Scientist: One glutamine on a target helix has three binder side chains gathered around it. The target is the peroxide stress regulator PerR, of the FUR family, from Candidatus Bipolaricaulota, or possibly one domain of it.

Target: MITIIMSRRTLTAKQQQVLEALQGRTDHPTAEEIYRSLRNQGHRTSLATVYRALRALAEDGRVAEVRGLGADRFDPVPSAHYHLFCTRCSGVYDADVPYQDDLDNLPARDRFRVTGHEVTFYGVCGSCSNHKEEHDGQSR

The starting design is a 94-residue minibinder: MSLIEKLRDLYIENGAELLEAVKFSDGDEEYSFLFPGGVRAILHHKERNGTIYLFLAQEENASDELVERIGSKVAEVARKNTKLPVTIYIRYVN

Folding the sequences together gives this model.
Amino acid sequence: MITIIMSRRTLTAKQQQVLEALQGRTDHPTAEEIYRSLRNQGHRTSLATVYRALRALAEDGRVAEVRGLGADRFDPVPSAHYHLFCTRCSGVYDADVPYQDDLDNLPARDRFRVTGHEVTFYGVCGSCSNHKEEHDGQSR
Amino acid sequence: MSLIEKLRDLYIENGAELLEAVKFSDGDEEYSFLFPGGVRAILHHKERNGTIYLFLAQEENASDELVERIGSKVAEVARKNTKLPVTIYIRYVN
């Protein structure tokens, strides 16, 4: 299968580079993790520059920003979807739950127009569920 | 020849001069080109989780005809040379 995604909106070179580093990732990296990936590739950049590029990409609808889970995280999939948050490791995963467009069809209230919603489910991931919790000072 | 090498040759056959080739430590590969008229372009290849990602970036002064022609030919070469899913991103850069 060949998928072509074309946009005529111009990106800065740094924005394109950050987008390239983010694509194909499913771990919902923070700006710092993306920065480290770029540095490991030998790119000269700063965390501030990477963060500004990520914010610009999110504002432009090219990536999604996952908020409210501690550090800001970024998702290369910009379409609406739900997330799972692991309370043990802070991992973020895509929820395998169909997006509920109908939740945005709230009755009009004082001319308020609903334009979207977000849902995050909280729990413990399979990896954390399969390991014994470490005791204070007793970890093996 | 690998897919990325065939795509490099495709750019050259369509008038580009190869300026730089980079192979990153994570396996990504990138070629930088210059087309007649001073238009710079980048072909970036990434493979992750059984999917190939091709980033076709060019400066905003590139003609729509050039961008569409290269994009179409890249898709054709990819279709003929891999069974993996391929996502092609076409972007203008300043």

How do they meet?

Colleague: That glutamine is the target's Q41, met by binder F24, D26 and D28. The binder's sheet also covers target Q16 to G24, and its last strand pairs with the target's N-terminal strand. All structures and binding outcomes here are computed predictions, not measurements.

Scientist: Binder P85, in a loop, only grazes target M1. Would the swap P85V loosen the predicted grip?

Colleague: No, it stays about the same. Valine also just brushes M1, so there is probably little to gain or lose. The starting design remains the running best.

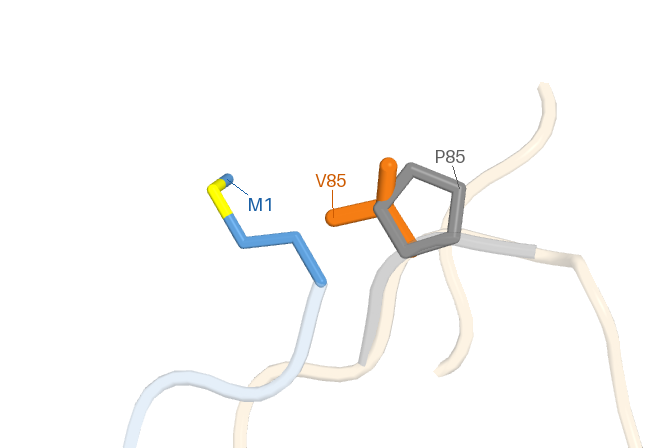
P85V beside target M1, with the old side chain gray, the new one orange and target residues blue. Each close-up shows one of several predicted models, with close polar atoms joined by dashes; the discussion ignores those that don't recur across predictions.

Scientist: Binder K46, on a strand, hydrogen-bonds to target E20's backbone, while loop residue L84 brushes target M1. Does a variant with K46L and L84I gain or lose predicted affinity?

Colleague: It loses a great deal, and no reliable pose emerges. Leucine cannot make lysine's side-chain hydrogen bond, a plausible cause, though L84I may contribute.

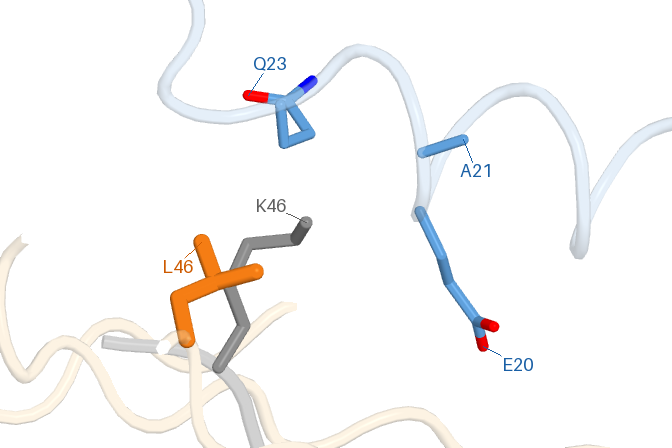
K46L laid onto the earlier pose, near target E20, A21 and Q23.

Scientist: In the binder's last strand, R91 bonds to target I5's backbone, rests against S7, L11 and Q16, and lies near the target's R62. Is modelled binding diminished by R91A?

Colleague: No, it is enhanced, making this the running best. Alanine touches only L11, and binder N94 adds a backbone bond to target A13. Removing a positive charge near R62 probably outweighs the lost contacts, including binder D64's salt bridge to target R8.

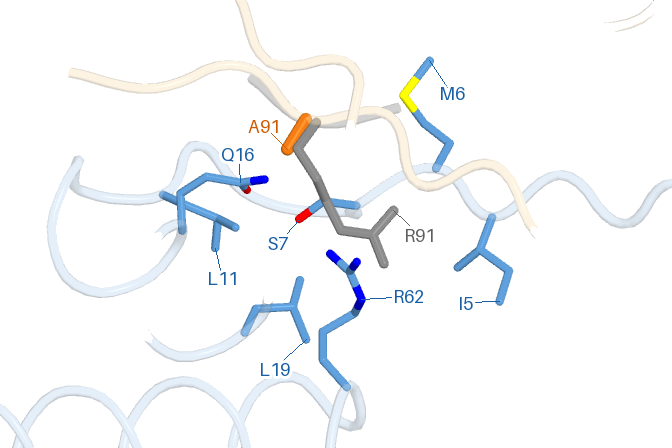
R91A among target I5, S7, L11, Q16 and R62.

Scientist: Binder R48 leans on target G24. Binder I90 packs against target I4 and M6, pairing its backbone with I5 and S7. After R48K and I90V, is the binder predicted to attach better?

Colleague: No, far less well, with no trustworthy pose. Both side chains shrink, which could thin the packing, but their effects cannot be separated.

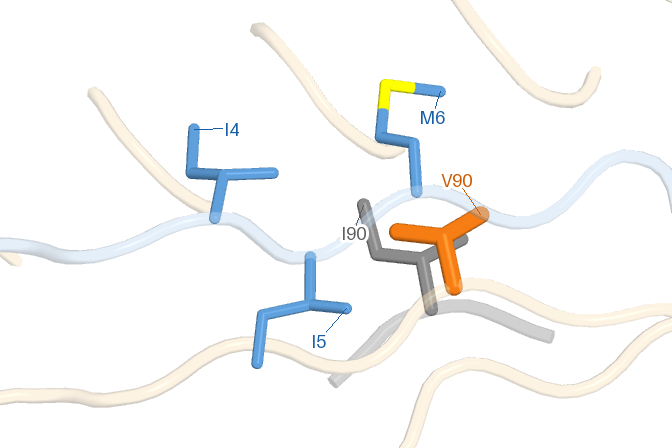
I90V beside target I4, I5 and M6.

Scientist: Binder R79, on a helix, skims target I2, and A91 touches target L11. Would R79E with A91R weaken the computed grip?

Colleague: Yes, it loosens. E79 packs against I2, while R91 regains its old contacts and its place near target R62. Binder N94 loses its bond to A13. That fits renewed charge repulsion, though R79E could share the blame.

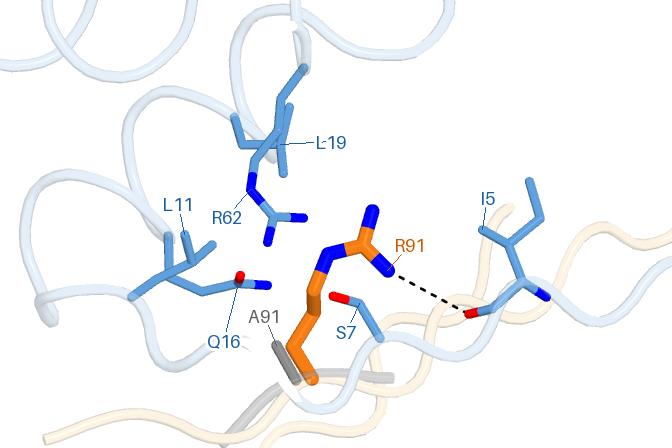
A91R among target I5, L11, Q16 and R62.

Scientist: On the binder's first strand, F24 lies against target Q41. Does F24V raise or lower the expected affinity?

Colleague: It lowers it sharply. Valine makes no lasting target contact, and binder D26 loses its hydrogen bond to Q41. The broad ring probably helps hold that glutamine against its polar partners.

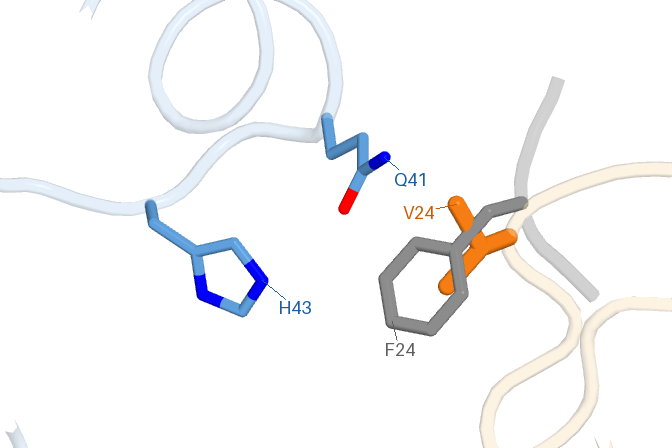
F24V near target Q41 and H43.

Scientist: Binder N49, in a loop, bonds to target G24's backbone, and R79 skims target I2. Do N49Q and R79E diminish predicted binding?

Colleague: Yes, severely, and the model finds no dependable pose. R79E has now appeared in two losing variants, but never alone, so the cause remains open.

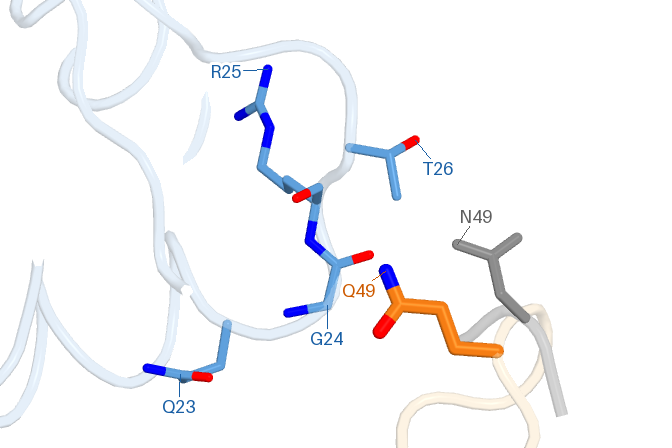
N49Q laid onto the earlier pose, near target Q23, G24, R25 and T26.

Scientist: Binder Y89, in the last strand, packs against target I5 and Q23 and hydrogen-bonds to Q23. Does Y89N attach better in the model?

Colleague: Yes, and it becomes the running best. Asparagine trades those contacts for a hydrogen bond to target R62, whose side chain may suit a small, neutral acceptor. Binder N49's bond to G24 disappears, so it seems dispensable.

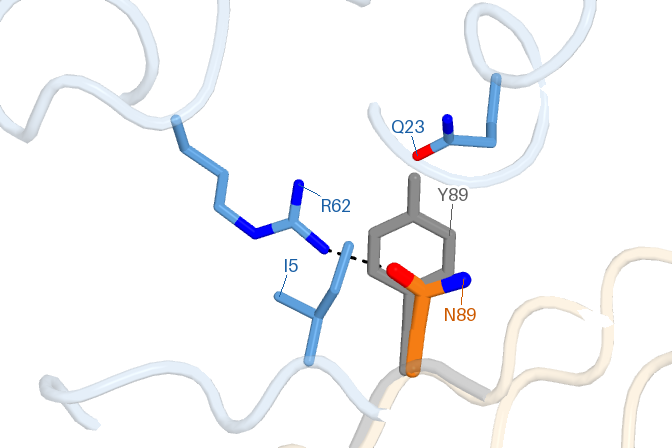
Y89N among target I5, Q23 and R62.

Scientist: Binder loop residues L84 and P85 both graze target M1. Would L84K with P85T cost any predicted grip?

Colleague: Yes, the grip loosens. Both still only graze M1, and binder F24 adds contact with target H43. These contacts do not explain the loss.

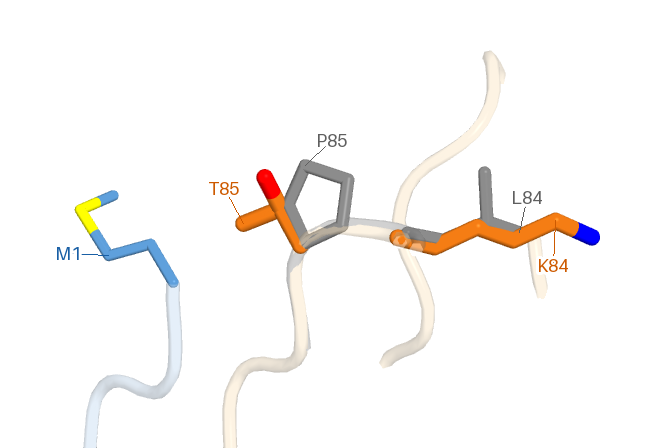
L84K and P85T beside target M1.

Scientist: Binder E30, on the second strand, sits near a like charge, the target's E20. Does E30Y gain or lose computed affinity?

Colleague: It loses heavily. Tyrosine finds no stable target contact, binder N89 loses target R62, and binder A91 loses target L11. The bulky ring may disturb how the sheet sits, outweighing any relief from repulsion.

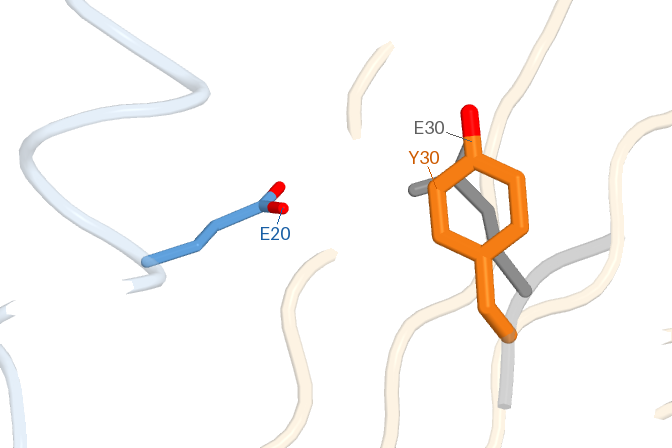
E30Y near target E20.

Scientist: The binder's own E20, on its first strand, has no lasting target contact, and P85 brushes target M1. Is modelled binding diminished by E20K and P85T?

Colleague: No, it is about unchanged, and the running best stands. K20 stays out of contact and T85 still brushes M1, consistent with peripheral positions.

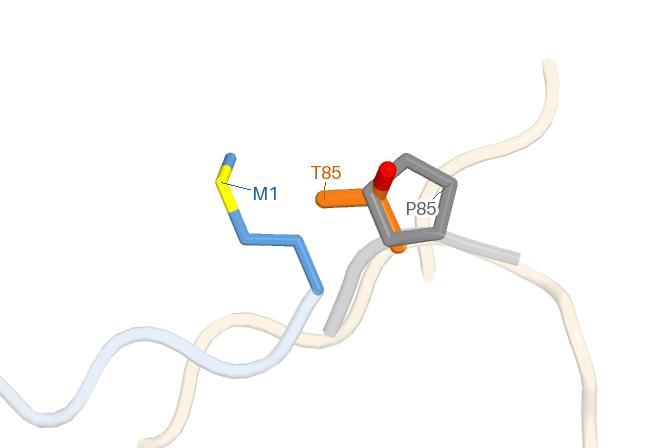
P85T beside target M1.

Scientist: Binder F24 rests on target Q41. Binder V86 pairs its backbone with target M1 and T3 and packs against I2. With F24I and V86T, is attachment expected to improve?

Colleague: No, it worsens. Binder I24 loses Q41, as do D26 and D28, echoing F24V. The more polar T86 keeps the backbone bonds but loses the packing on I2. Either swap could be costly.

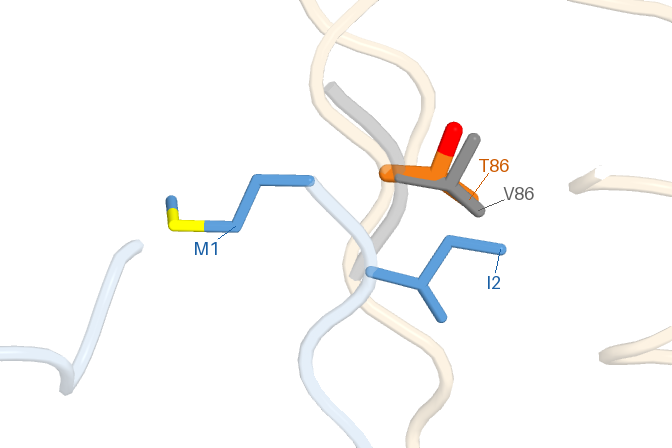
V86T near target M1 and I2, with the old binder laid onto the new pose.

Scientist: Binder Q58, on the fourth strand, has no lasting target contact, and L84 skims target M1. Would Q58T with L84K loosen the modelled grip?

Colleague: No, it tightens, giving a new running best. T58 stays out of contact and K84 merely skims M1, so the contacts offer no explanation. L84K also appeared in a losing variant and cannot simply take the credit.

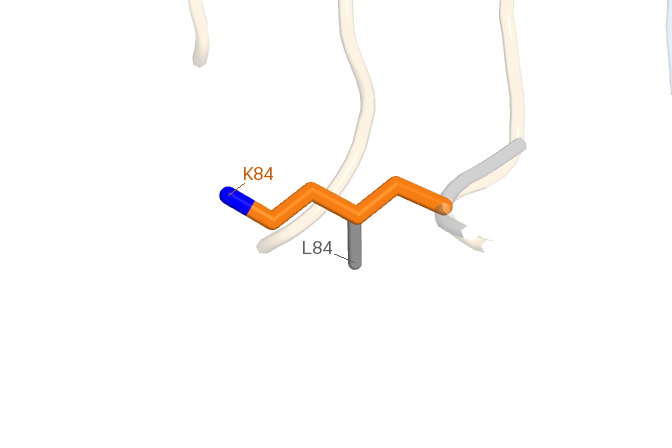
L84K, with no target residue near enough to show.

Scientist: Binder K84 brushes target M1, and N89 hydrogen-bonds to target R62. Do K84R and N89D gain or lose predicted affinity?

Colleague: They lose affinity, although D89 forms a salt bridge with R62 and bonds to target Q23. R84 still brushes M1. Binder K46 loses a bond to target A21, and F55 leaves Q23. Stripping water from aspartate may cost more than the bridge repays, but K84R clouds that inference.

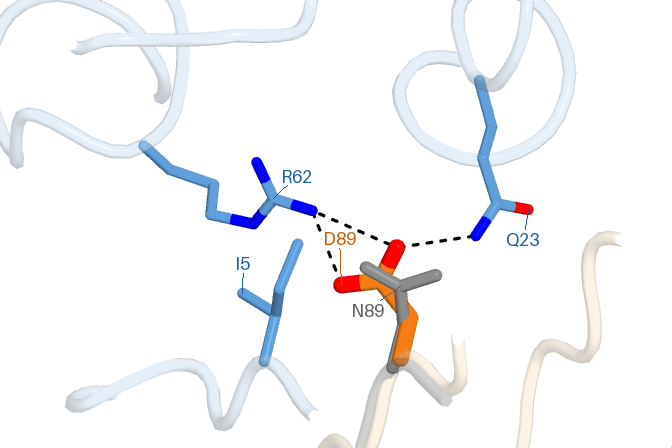
N89D among target I5, Q23 and R62.

Scientist: Binder D28, on the second strand, hydrogen-bonds to target Q41. Does D28F diminish expected binding?

Colleague: Yes, greatly. Phenylalanine makes no lasting target contact, and binder F24 and D26 also let go of Q41. The ring cannot replace aspartate's hydrogen bond, and the cluster seems to come apart together.

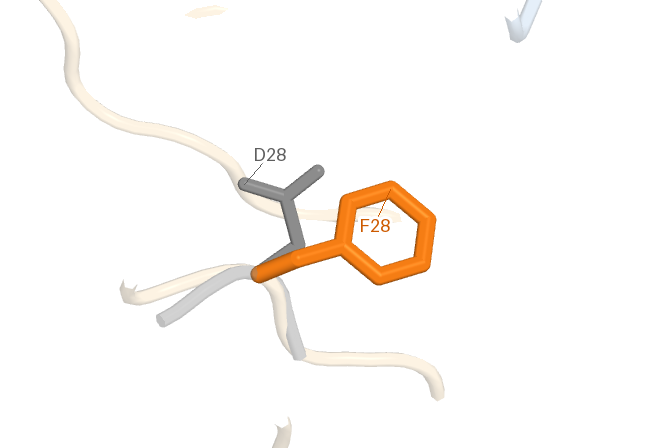
D28F, with the old binder laid onto the new pose and no target residue near enough to show.

Scientist: Neither E20 nor E59, both on binder strands, keeps a target contact. After E20K and E59S, is the binder predicted to attach better?

Colleague: Yes, and this becomes the running best. Neither new residue holds the target, but binder E60 bonds to target T10, N89 bonds to Q23, and V93 packs against A13. The effect looks indirect. E20K brought no gain alongside P85T, which hints at E59S without isolating it.

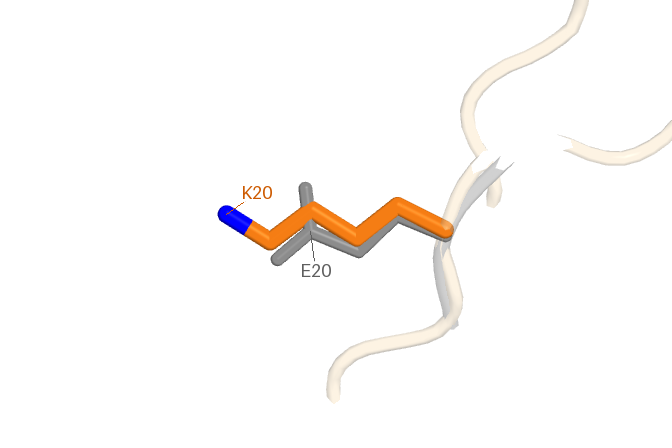
Binder E20K, with no target residue near enough to show.

Scientist: On neighboring binder strands, Y53 covers target Q23 and G24, and T87 touches target I5. Would Y53W with T87N loosen the computed grip?

Colleague: Yes, drastically. Tryptophan keeps those contacts and reaches target P76 and V77, while N87 leaves I5 and only grazes T3. Binder F24, S25 and D26 lose their hold on target N40 and Q41. The larger ring may shift the binder, or the lost I5 packing may matter.

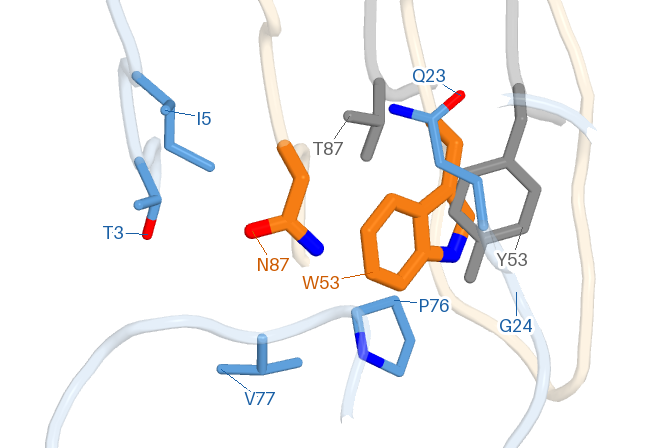
Y53W and T87N among target T3, I5, Q23, G24, P76 and V77.

Scientist: Binder K46 bonds to the backbone of target E20, A21 and Q23, and V93 packs against target A13 and Q16. Do K46H and V93L gain or lose modelled affinity?

Colleague: They lose a lot. Histidine touches E20 but keeps only the bond to Q23, and leucine trades A13 for L11. Lysine's long, charged side chain probably suits the carbonyls at this helix end, which also fits K46L, though neither swap stands alone.

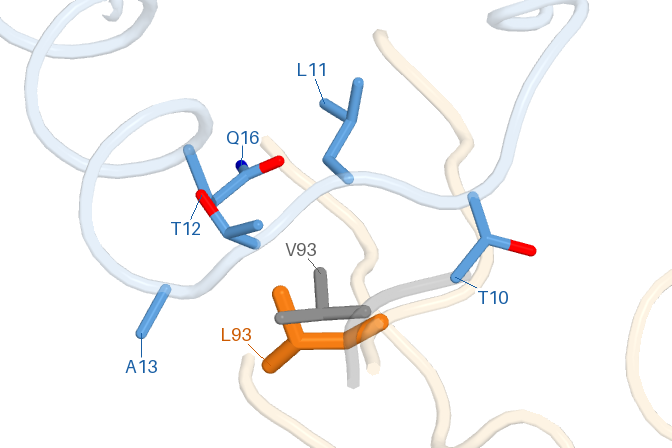
V93L among target L11, A13 and Q16.

Scientist: Which design comes out best overall?

Colleague: The one carrying R91A, Y89N, Q58T, L84K, E20K and E59S. It is predicted to bind far better than the start, with a confidently modelled interface.

Its sequence is: MSLIEKLRDLYIENGAELLKAVKFSDGDEEYSFLFPGGVRAILHHKERNGTIYLFLATSENASDELVERIGSKVAEVARKNTKKPVTINIAYVN

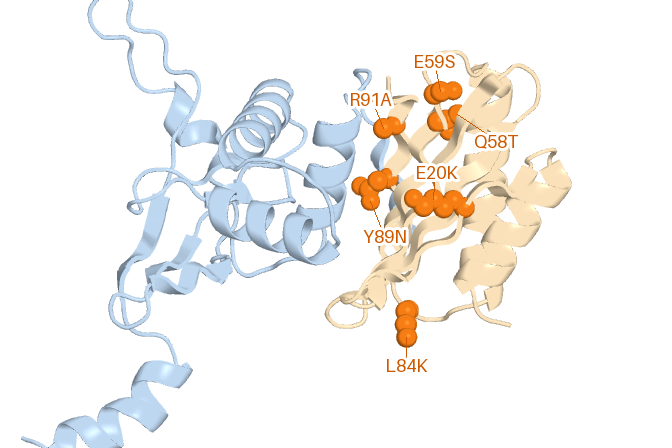
The final complex, with the target pale blue, the binder pale orange and side chains changed from the start as orange spheres.

Scientist: So what does this target want from a binder?

Colleague: The predictions favor a binder strand paired with the target's N-terminus, with hydrophobic V86, I88 and I90 against target I2, I4 and M6. Near target R62, they favor small, neutral side chains, alanine at binder position 91 and asparagine at 89. Target Q41 appears to want the binder's aromatic F24 together with hydrogen-bonding D26 and D28.

More tentatively, they favor keeping binder K46 at the target's helix end, Y53 and F55 over target Q23, and V93 against target A13 and Q16. They argue against arginine at binder position 91, smaller branched side chains at 24, and aromatic rings at 28 or 30. An extra salt bridge or one fewer like-charge pair does not by itself ensure stronger predicted binding.